# Designing a nanobody against ribosomal RNA small subunit methyltransferase G

The target is ribosomal RNA small subunit methyltransferase G from Bacteroidota.

Target sequence: MLVQLDTFIPSLTKEQLKQFSQLSSEFIAWNNQINMVSRKDTDHLLERHILHSLSLQFVVNFSSYKDVLDIGTGGGFPGIPLAIMFPETQFYLVDSIGKKIKVIQDLVKTLDLHNVIATHQRAESFSEKVDLVVSRAVARTAKLEAWSKGKFKVKPRFAFLKGGDLREEIDEARLHYSISPIYQYIHLPFFETKAIVHYNVRSS

Starting nanobody, numbered sequentially along the chain: QVQLVESGGGLVQAEGSLRLSCLVSGDIANAYILGWYRQAPGKQREFVARINSIGSTYYADSVRGRFTISKDNSKKTLYLQMGSLQPEDTAVYYCRLGSEGEYWGQGTQVTVSS

Folding the sequences together gives this model.
Amino acid sequence: MLVQLDTFIPSLTKEQLKQFSQLSSEFIAWNNQINMVSRKDTDHLLERHILHSLSLQFVVNFSSYKDVLDIGTGGGFPGIPLAIMFPETQFYLVDSIGKKIKVIQDLVKTLDLHNVIATHQRAESFSEKVDLVVSRAVARTAKLEAWSKGKFKVKPRFAFLKGGDLREEIDEARLHYSISPIYQYIHLPFFETKAIVHYNVRSS
Amino acid sequence: QVQLVESGGGLVQAEGSLRLSCLVSGDIANAYILGWYRQAPGKQREFVARINSIGSTYYADSVRGRFTISKDNSKKTLYLQMGSLQPEDTAVYYCRLGSEGEYWGQGTQVTVSS
Repeated sequence: MLVQLDTFIPSLTKEQLKQFSQLSSEFIAWNNQINMVSRKDTDHLLERHILHSLSLQFVVNFSSYKDVLDIGTGGGFPGIPLAIMFPETQFYLVDSIGKKIKVIQDLVKTLDLHNVIATHQRAESFSEKVDLVVSRAVARTAKLEAWSKGKFKVKPRFAFLKGGDLREEIDEARLHYSISPIYQYIHLPFFETKAIVHYNVRSS
Repeated sequence: QVQLVESGGGLVQAEGSLRLSCLVSGDIANAYILGWYRQAPGKQREFVARINSIGSTYYADSVRGRFTISKDNSKKTLYLQMGSLQPEDTAVYYCRLGSEGEYWGQGTQVTVSS
């Protein structure tokens, strides 16, 4: 399934494709011991987690940012795939589930990534200043916004992976977000209900 | 085990300059944050500056433009070049490393006389 990644993201290097293949193998081995994602998703890991994470780059110019926070990173998504794609950007991955963070820390070491710091903490407790917050967590947009208060170097910037009907969720938030359907970039059935909710990002 | 040892503190006249060093030893993660914090008598410890493993810096507003953080990977040393020093910069300066865990040095005293 490595061929499918470079079909949608032709700028991937051979080295990055090897890193995503290694990520897939290591993640599946860990997921058999600790439920990072559903067992149904392990058969579609490249599409449902890796490609989904990388879809953020169709809206966000990540190479223009130095410090990015991934709130509720879970299995390391979107943070780990983005860190492989953008090695000159520092990613901070936080999650309240310690077992998941331990797996992420092992993956980071095994993949020899130098731009990922994963910590077991609540999002509110994160103390570093960043340029941009990303998330695929199930938390509502207003909650993610509230958790990020005071954590920006200059001004708020957000990019979230969301699905379903987002009108009410977005209206709850204080900031005015834009919605970019992922299907317009990735013409696969899985993405028909997926979107990027974003605010104040530098476009690709 | 990670150890942090600060040096370079001392007494300096107002408007003067001082360079702090922090020697980092031990087995550290691939990605990390190195930083300087300070604590004046009777005050809480406050952030001064940090630099991460890829070279991204961030400064407290009170020191921006006057202080410069840098690192030398070959010497495993973090630096803080402090310029235009004022009496309110008087504090114990601490080196910090953040990665999977958090480590602190013992601190070095900086005293700025009027």

All structures here are predicted, and every shift in binding is a computational model's assessment of them, not a measurement.

## Across the three CDRs

Problem. Binder N30 in CDR1 hydrogen-bonds to target D112 and rests against H114. Binder S56 in CDR2 hydrogen-bonds to target D67, and G98 in CDR3 grazes target I117. What do N30→R, S56→N and G98→L do together?

Solution. The candidate ranks higher and becomes the template. R30 forms a salt bridge with target D112, and L98 packs against target I117 and E128. N56 gives up the D67 bond and only brushes target K66 and E88. Charge pairing and added nonpolar contact plausibly help, though neither is tested alone.

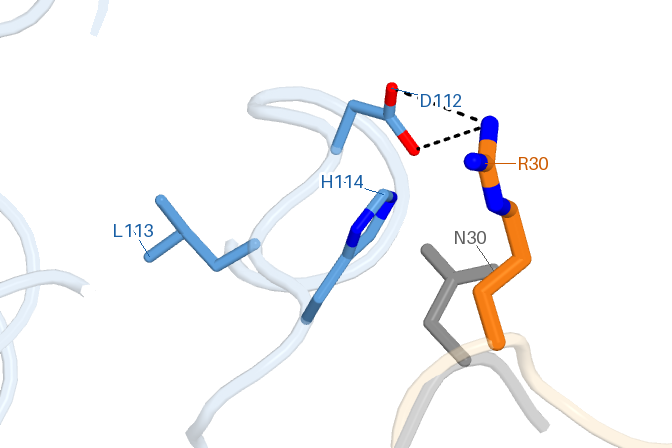
N30→R beside target D112, L113 and H114, with the old side chain gray, the new one orange and the target blue. Here and below, any dashes link polar atoms that lie close in one sampled model; the text counts only contacts that most of the models share.

Problem. Binder Y32 skims target I117, N52 hydrogen-bonds to target Q90, I54 lies against target E88 and H114, and Y58 against target K129 and K153. How does Y32→L, N52→I, I54→A and Y58→M fare?

Solution. It ranks far lower, with no reliable binding pose. Isoleucine cannot make asparagine's hydrogen bond and alanine offers less packing surface, but the blame cannot be divided.

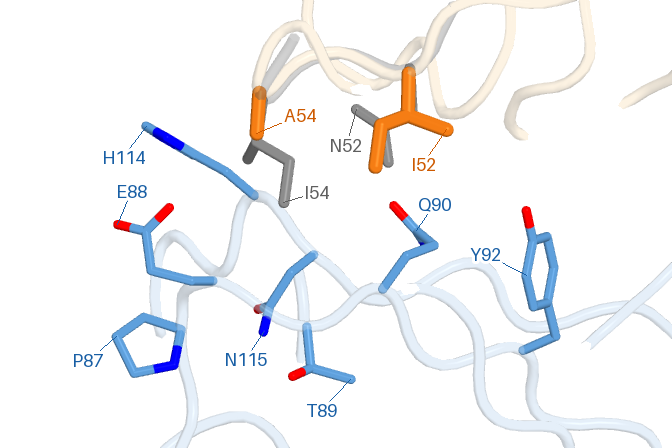
I54→A and N52→I overlaid on the template's pose, near target E88, Q90 and H114.

Problem. Binder I54 meets target E88 and H114, Y58 meets target K129 and K153, and L98 meets target I117 and E128. What follows from I54→V, Y58→F and L98→V?

Solution. The candidate ranks much lower and cannot be placed confidently. Each change removes just a carbon or a hydroxyl, so small losses may add up, or one may matter greatly.

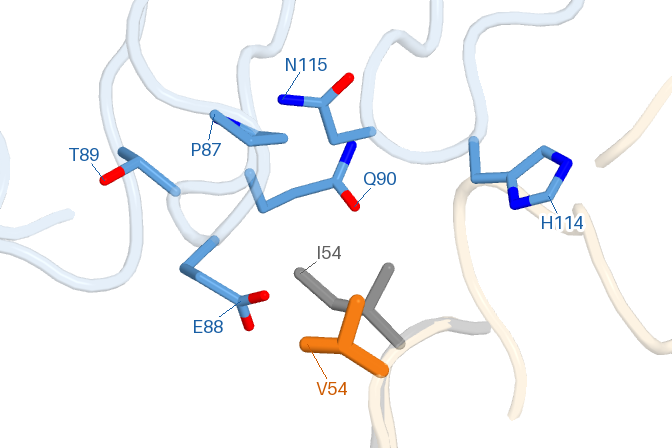
I54→V overlaid on the template's pose, near target E88, T89 and H114.

Problem. Binder R50 in CDR2 forms salt bridges with target D67 and E128 and bonds to the K129 backbone. Binder I33 packs against target Y92 and I117, while Y32 grazes target I117 and N56 grazes target K66 and E88. What about Y32→F, I33→V, R50→G and N56→Q?

Solution. This combination ranks far lower, and its pose is uncertain. Losing arginine's polar network is the likeliest cause, although the other changes could contribute.

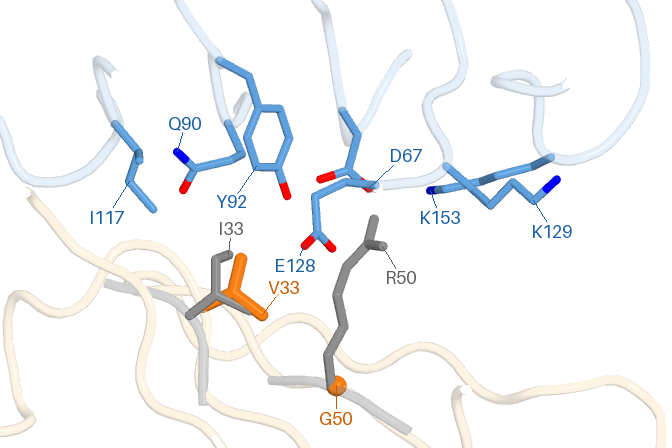
R50→G and I33→V overlaid on the template's pose, near target D67, Y92, I117 and E128.

## CDR1, CDR2 and the target's strands

Problem. Binder A29 has no lasting target contact, R30 pairs with target D112, I33 covers target Y92 and I117, and I54 touches target E88 and H114. Where does A29→S, R30→N, I33→Q and I54→R rank?

Solution. Far lower, without a trustworthy pose. A salt-bridging residue goes and nonpolar packing residues turn polar, any of which could be costly.

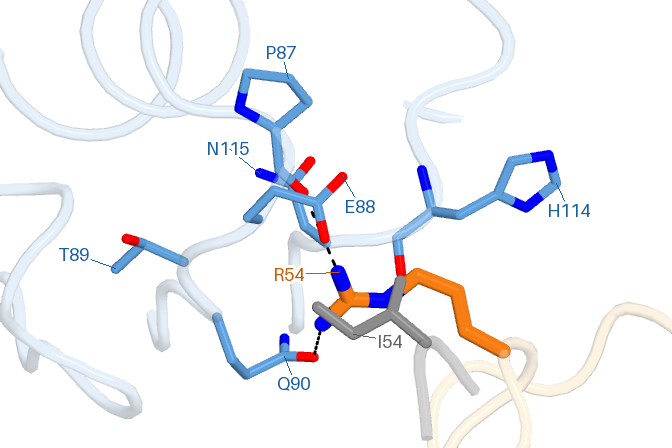
I54→R near target E88, Q90 and H114.

Problem. Binder I33 in CDR1 sits on target Y92 and I117, both in strands. What does I33→R do alone?

Solution. The candidate ranks far lower, and no dependable pose emerges. This aromatic and aliphatic patch probably needs a compact nonpolar partner and accommodates a long, charged one poorly.

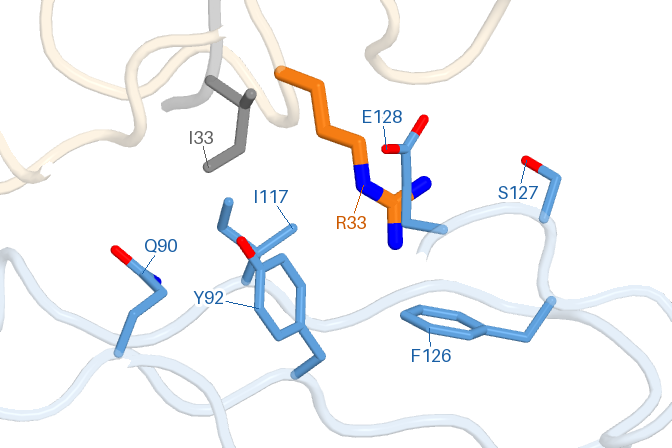
I33→R near target Y92, I117 and E128.

Problem. Binder N52 in CDR2 hydrogen-bonds to Q90 on a target strand. What is the effect of N52→T?

Solution. It ranks much lower, though it keeps a pose. T52 touches target Q90 without the hydrogen bond, and binder R50 loses its salt bridge to target D67. Extra packing by binder I54 does not make up for this. Threonine's shorter, branched side chain probably cannot sustain the polar network.

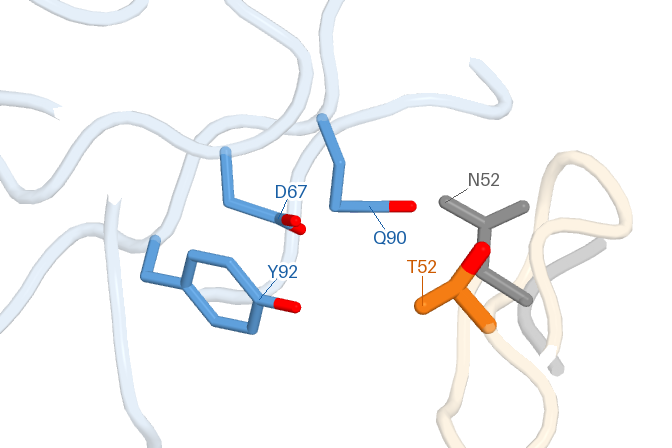
N52→T near target D67, Q90 and Y92.

Problem. Binder I54 nestles against target loop residues E88 and H114. How does I54→N compare?

Solution. It ranks far lower, leaving the pose unresolved. Asparagine is similar in size but polar, suggesting that this site needs nonpolar packing even though the target residues are polar.

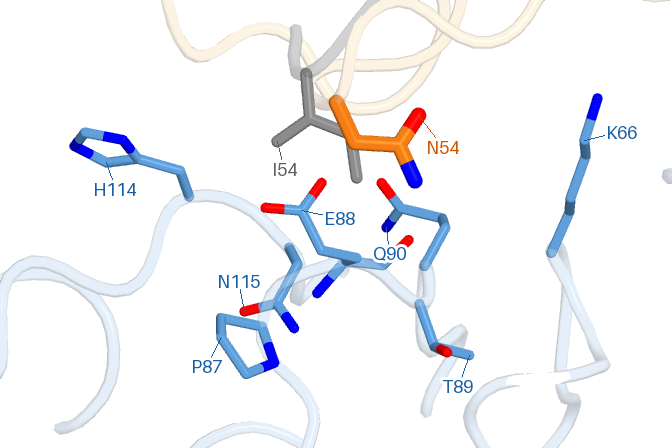
I54→N overlaid on the template's pose, near target E88, H114 and N115.

## The target's charged loops and helix

Problem. Binder Y32 brushes target I117, and Y58 lies along target K129 and K153. In the binder's CDR3, R96 pairs with target E128 and E100 touches target Q105. What comes of Y32→E, Y58→D, R96→H and E100→P?

Solution. The result ranks far lower, with no credible pose. Mostly neutral histidine is a weak substitute in a salt bridge, proline constrains the loop, and aromatic surface is lost. The individual effects are unknown.

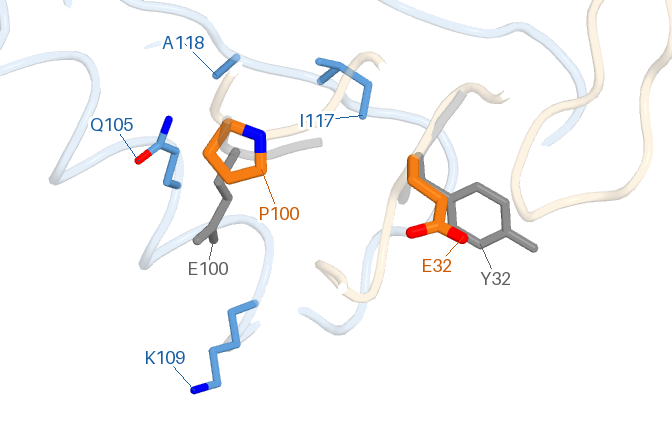
E100→P and Y32→E near target Q105, K109 and I117.

Problem. Binder R50 links target D67, E128 and the K129 backbone, but also sits near the positively charged target K153. How does R50→S perform?

Solution. The candidate ranks far lower and has no convincing pose. Serine, like the earlier glycine, lacks both charge and reach. The salt bridges apparently outweigh any repulsion from target K153.

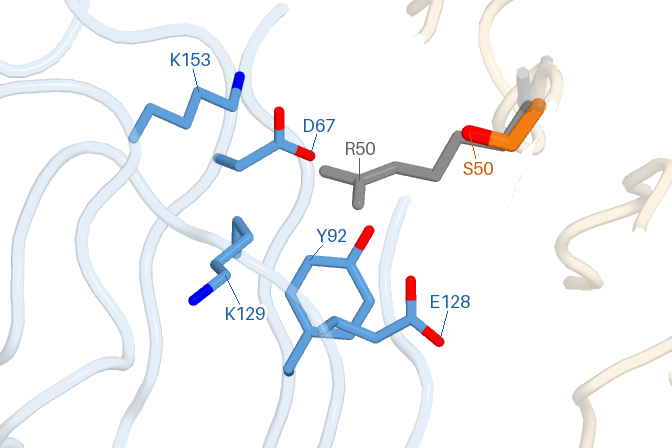
R50→S near target D67, E128, K129 and K153.

Problem. Binder R30 pairs with target D112, S53 bonds to the target's H114 backbone, Y58 contacts target K129 and K153, and E100 contacts target Q105. What happens with R30→E, S53→G, Y58→S and E100→A?

Solution. Again the candidate ranks far lower, its placement uncertain. Glutamate would face the like charge of target D112, a plausible penalty that cannot be separated from the shortened side chains elsewhere.

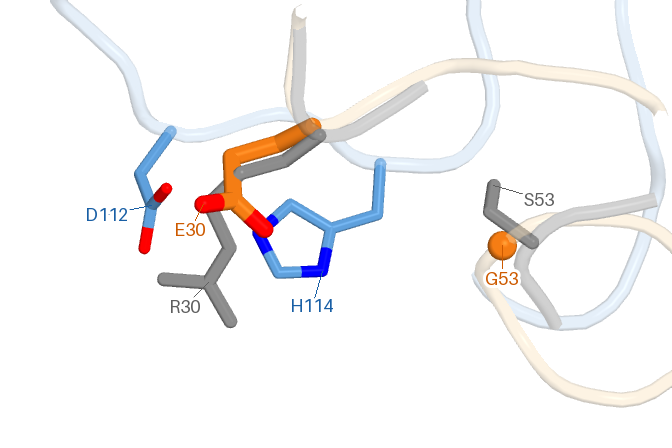
R30→E and S53→G near target D112 and H114.

Problem. Binder E100 rests against Q105 in a target helix. What does E100→Q bring?

Solution. This candidate ranks higher and is the new template. Q100 still touches target Q105, while contacts shift in CDR2: binder N52 now hydrogen-bonds to target D67 instead of Q90, and S53 to target Q90 instead of H114. The local contact does not explain the gain.

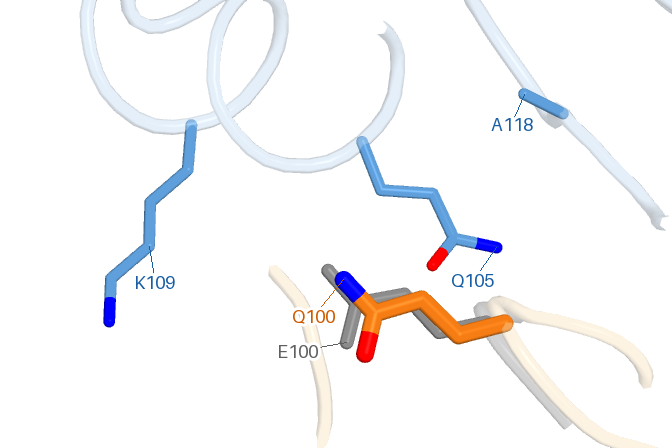
E100→Q near target Q105, K109 and A118.

## Around the target's H114 and E128

Problem. Binder R30 engages target D112 and H114, I54 packs on target E88, T89, Q90 and N115, N56 touches target K66, and Q100 touches target Q105. How do R30→N, I54→R, N56→R and Q100→E fare together?

Solution. They rank far lower, with no secure pose. Positions 30 and 100 merely regain their starting residues, so suspicion falls more on the new arginines: one replaces nonpolar I54, and the other would approach the positive target K66.

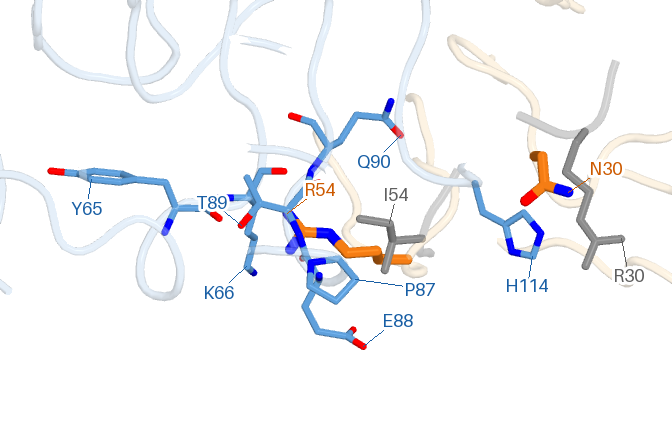
I54→R and R30→N overlaid on the template's pose, near target E88, Q90 and H114.

Problem. Binder R30 holds target D112 and H114, Y32 skims target I117, Y58 meets target K129 and K153, and L98 meets target E128. What results from R30→L, Y32→K, Y58→F and L98→S?

Solution. The candidate ranks much lower and lacks a reliable pose. Lost charge pairing and packing may both count. Y58→F appears in another poor combination, but that does not prove the hydroxyl essential.

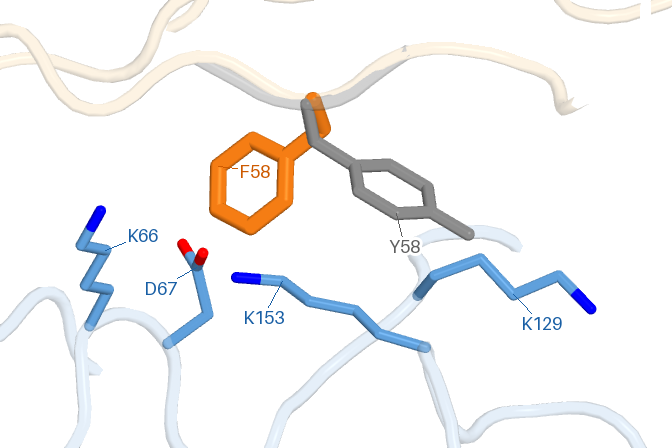
Y58→F overlaid on the template's pose, near target K129 and K153.

Problem. Binder R96 makes a salt bridge with target loop residue E128. Where does R96→V land?

Solution. It ranks far lower, and the model finds no pose it trusts. Short, uncharged valine cannot pair with glutamate, which points to this salt bridge as an anchor.

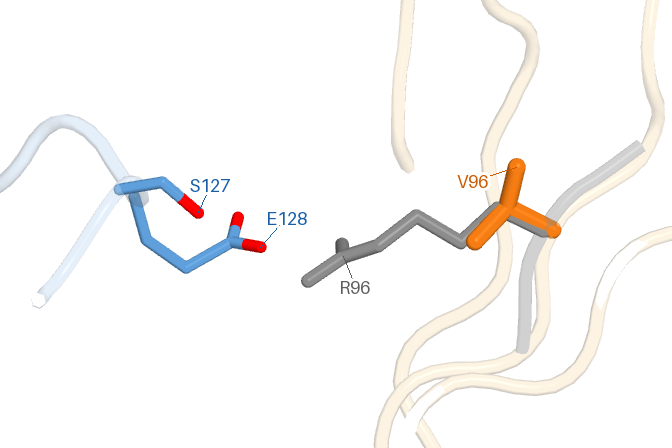
R96→V near target S127 and E128.

Problem. Binder A31 touches target H114, I33 covers target Y92 and I117, S53 hydrogen-bonds to target Q90, and Q100 meets target Q105. What do A31→G, I33→V, S53→A and Q100→E yield?

Solution. The candidate ranks higher, and all its changes carry into the template. V33 and E100 keep their predecessors' contacts, while G31 and A53 only graze the target around H114. Binder I54 regains target H114, and N56 bonds to the target's E88 backbone. Smaller side chains may let the loops settle closer, but no single change can be credited. V33's presence here also suggests it was not the main trouble alongside R50→G.

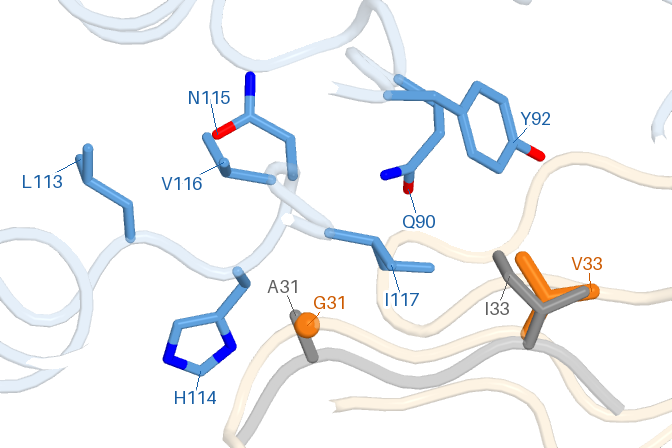
A31→G and I33→V near target Y92, H114 and I117.

Problem. Binder R96 still pairs with target E128. How does R96→K compare?

Solution. It ranks about level, and the template keeps arginine. K96 preserves the salt bridge, while binder I54 loses contact with target T89. Taken with the valine and histidine candidates, this suggests that a long, positive side chain is what matters.

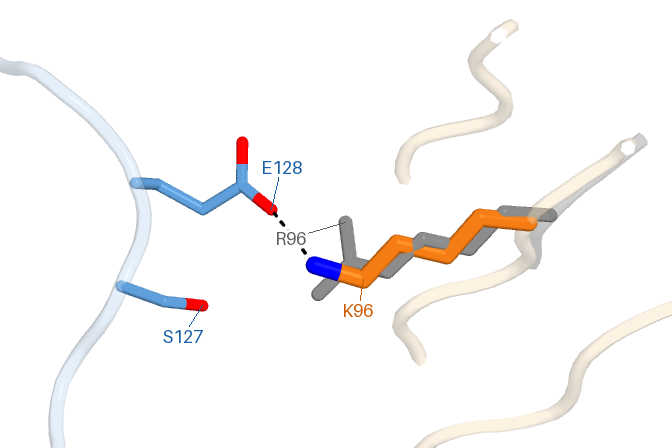
R96→K near target S127 and E128.

Problem. Binder G31 lightly touches target L113, H114, V116 and I117, Y32 skims target Q90 and I117, N52 bonds to target Q90, and A53 brushes target H114. What is the outcome of G31→W, Y32→Q, N52→H and A53→L?

Solution. This candidate ranks far lower, with its pose in doubt. Tryptophan and leucine may crowd the target's H114 loop, and histidine may disrupt the bond to Q90. None is tested separately.

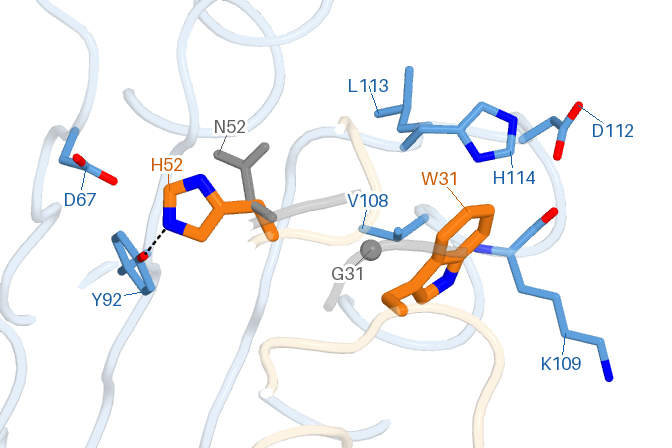
G31→W and N52→H near target D67, Y92, D112 and H114.

## What this target wants

The best design ranks far higher than the start and has a confidently predicted interface. It carries N30→R, A31→G, I33→V, S53→A, S56→N and G98→L.

Its sequence: QVQLVESGGGLVQAEGSLRLSCLVSGDIARGYVLGWYRQAPGKQREFVARINAIGNTYYADSVRGRFTISKDNSKKTLYLQMGSLQPEDTAVYYCRLLSEGEYWGQGTQVTVSS

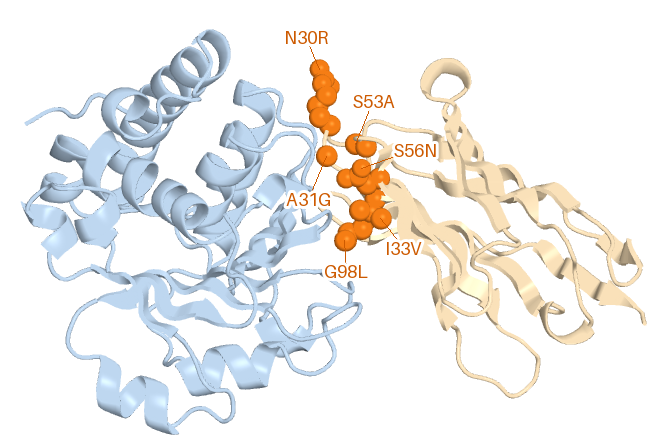
The whole final complex, with the target pale blue, the binder pale orange and side chains that differ from the start as orange spheres.

The predictions favor positive side chains facing the target's acidic residues: binder R50 for target D67 and E128, and arginine or lysine at binder 96 for target E128. They also favor a compact nonpolar residue, isoleucine or valine, at binder 33 over target Y92 and I117, isoleucine at binder 54 against the target's E88 and H114 loops, and asparagine at binder 52 to bond with target Q90.

Support is less direct for binder R30 opposite target D112, L98 over target I117 and E128, Y58 along target K129 and K153, and small residues at binder 31 and 53, since these are only varied in combination. Binder 100 accepts glutamate or glutamine, with glutamine ranking higher in the one direct comparison.

The predictions argue against short, uncharged residues at binder 50 or 96, charge at 33, a polar residue at 54 and threonine at 52. More tentatively, they discourage bulk beside the target's H114 loop.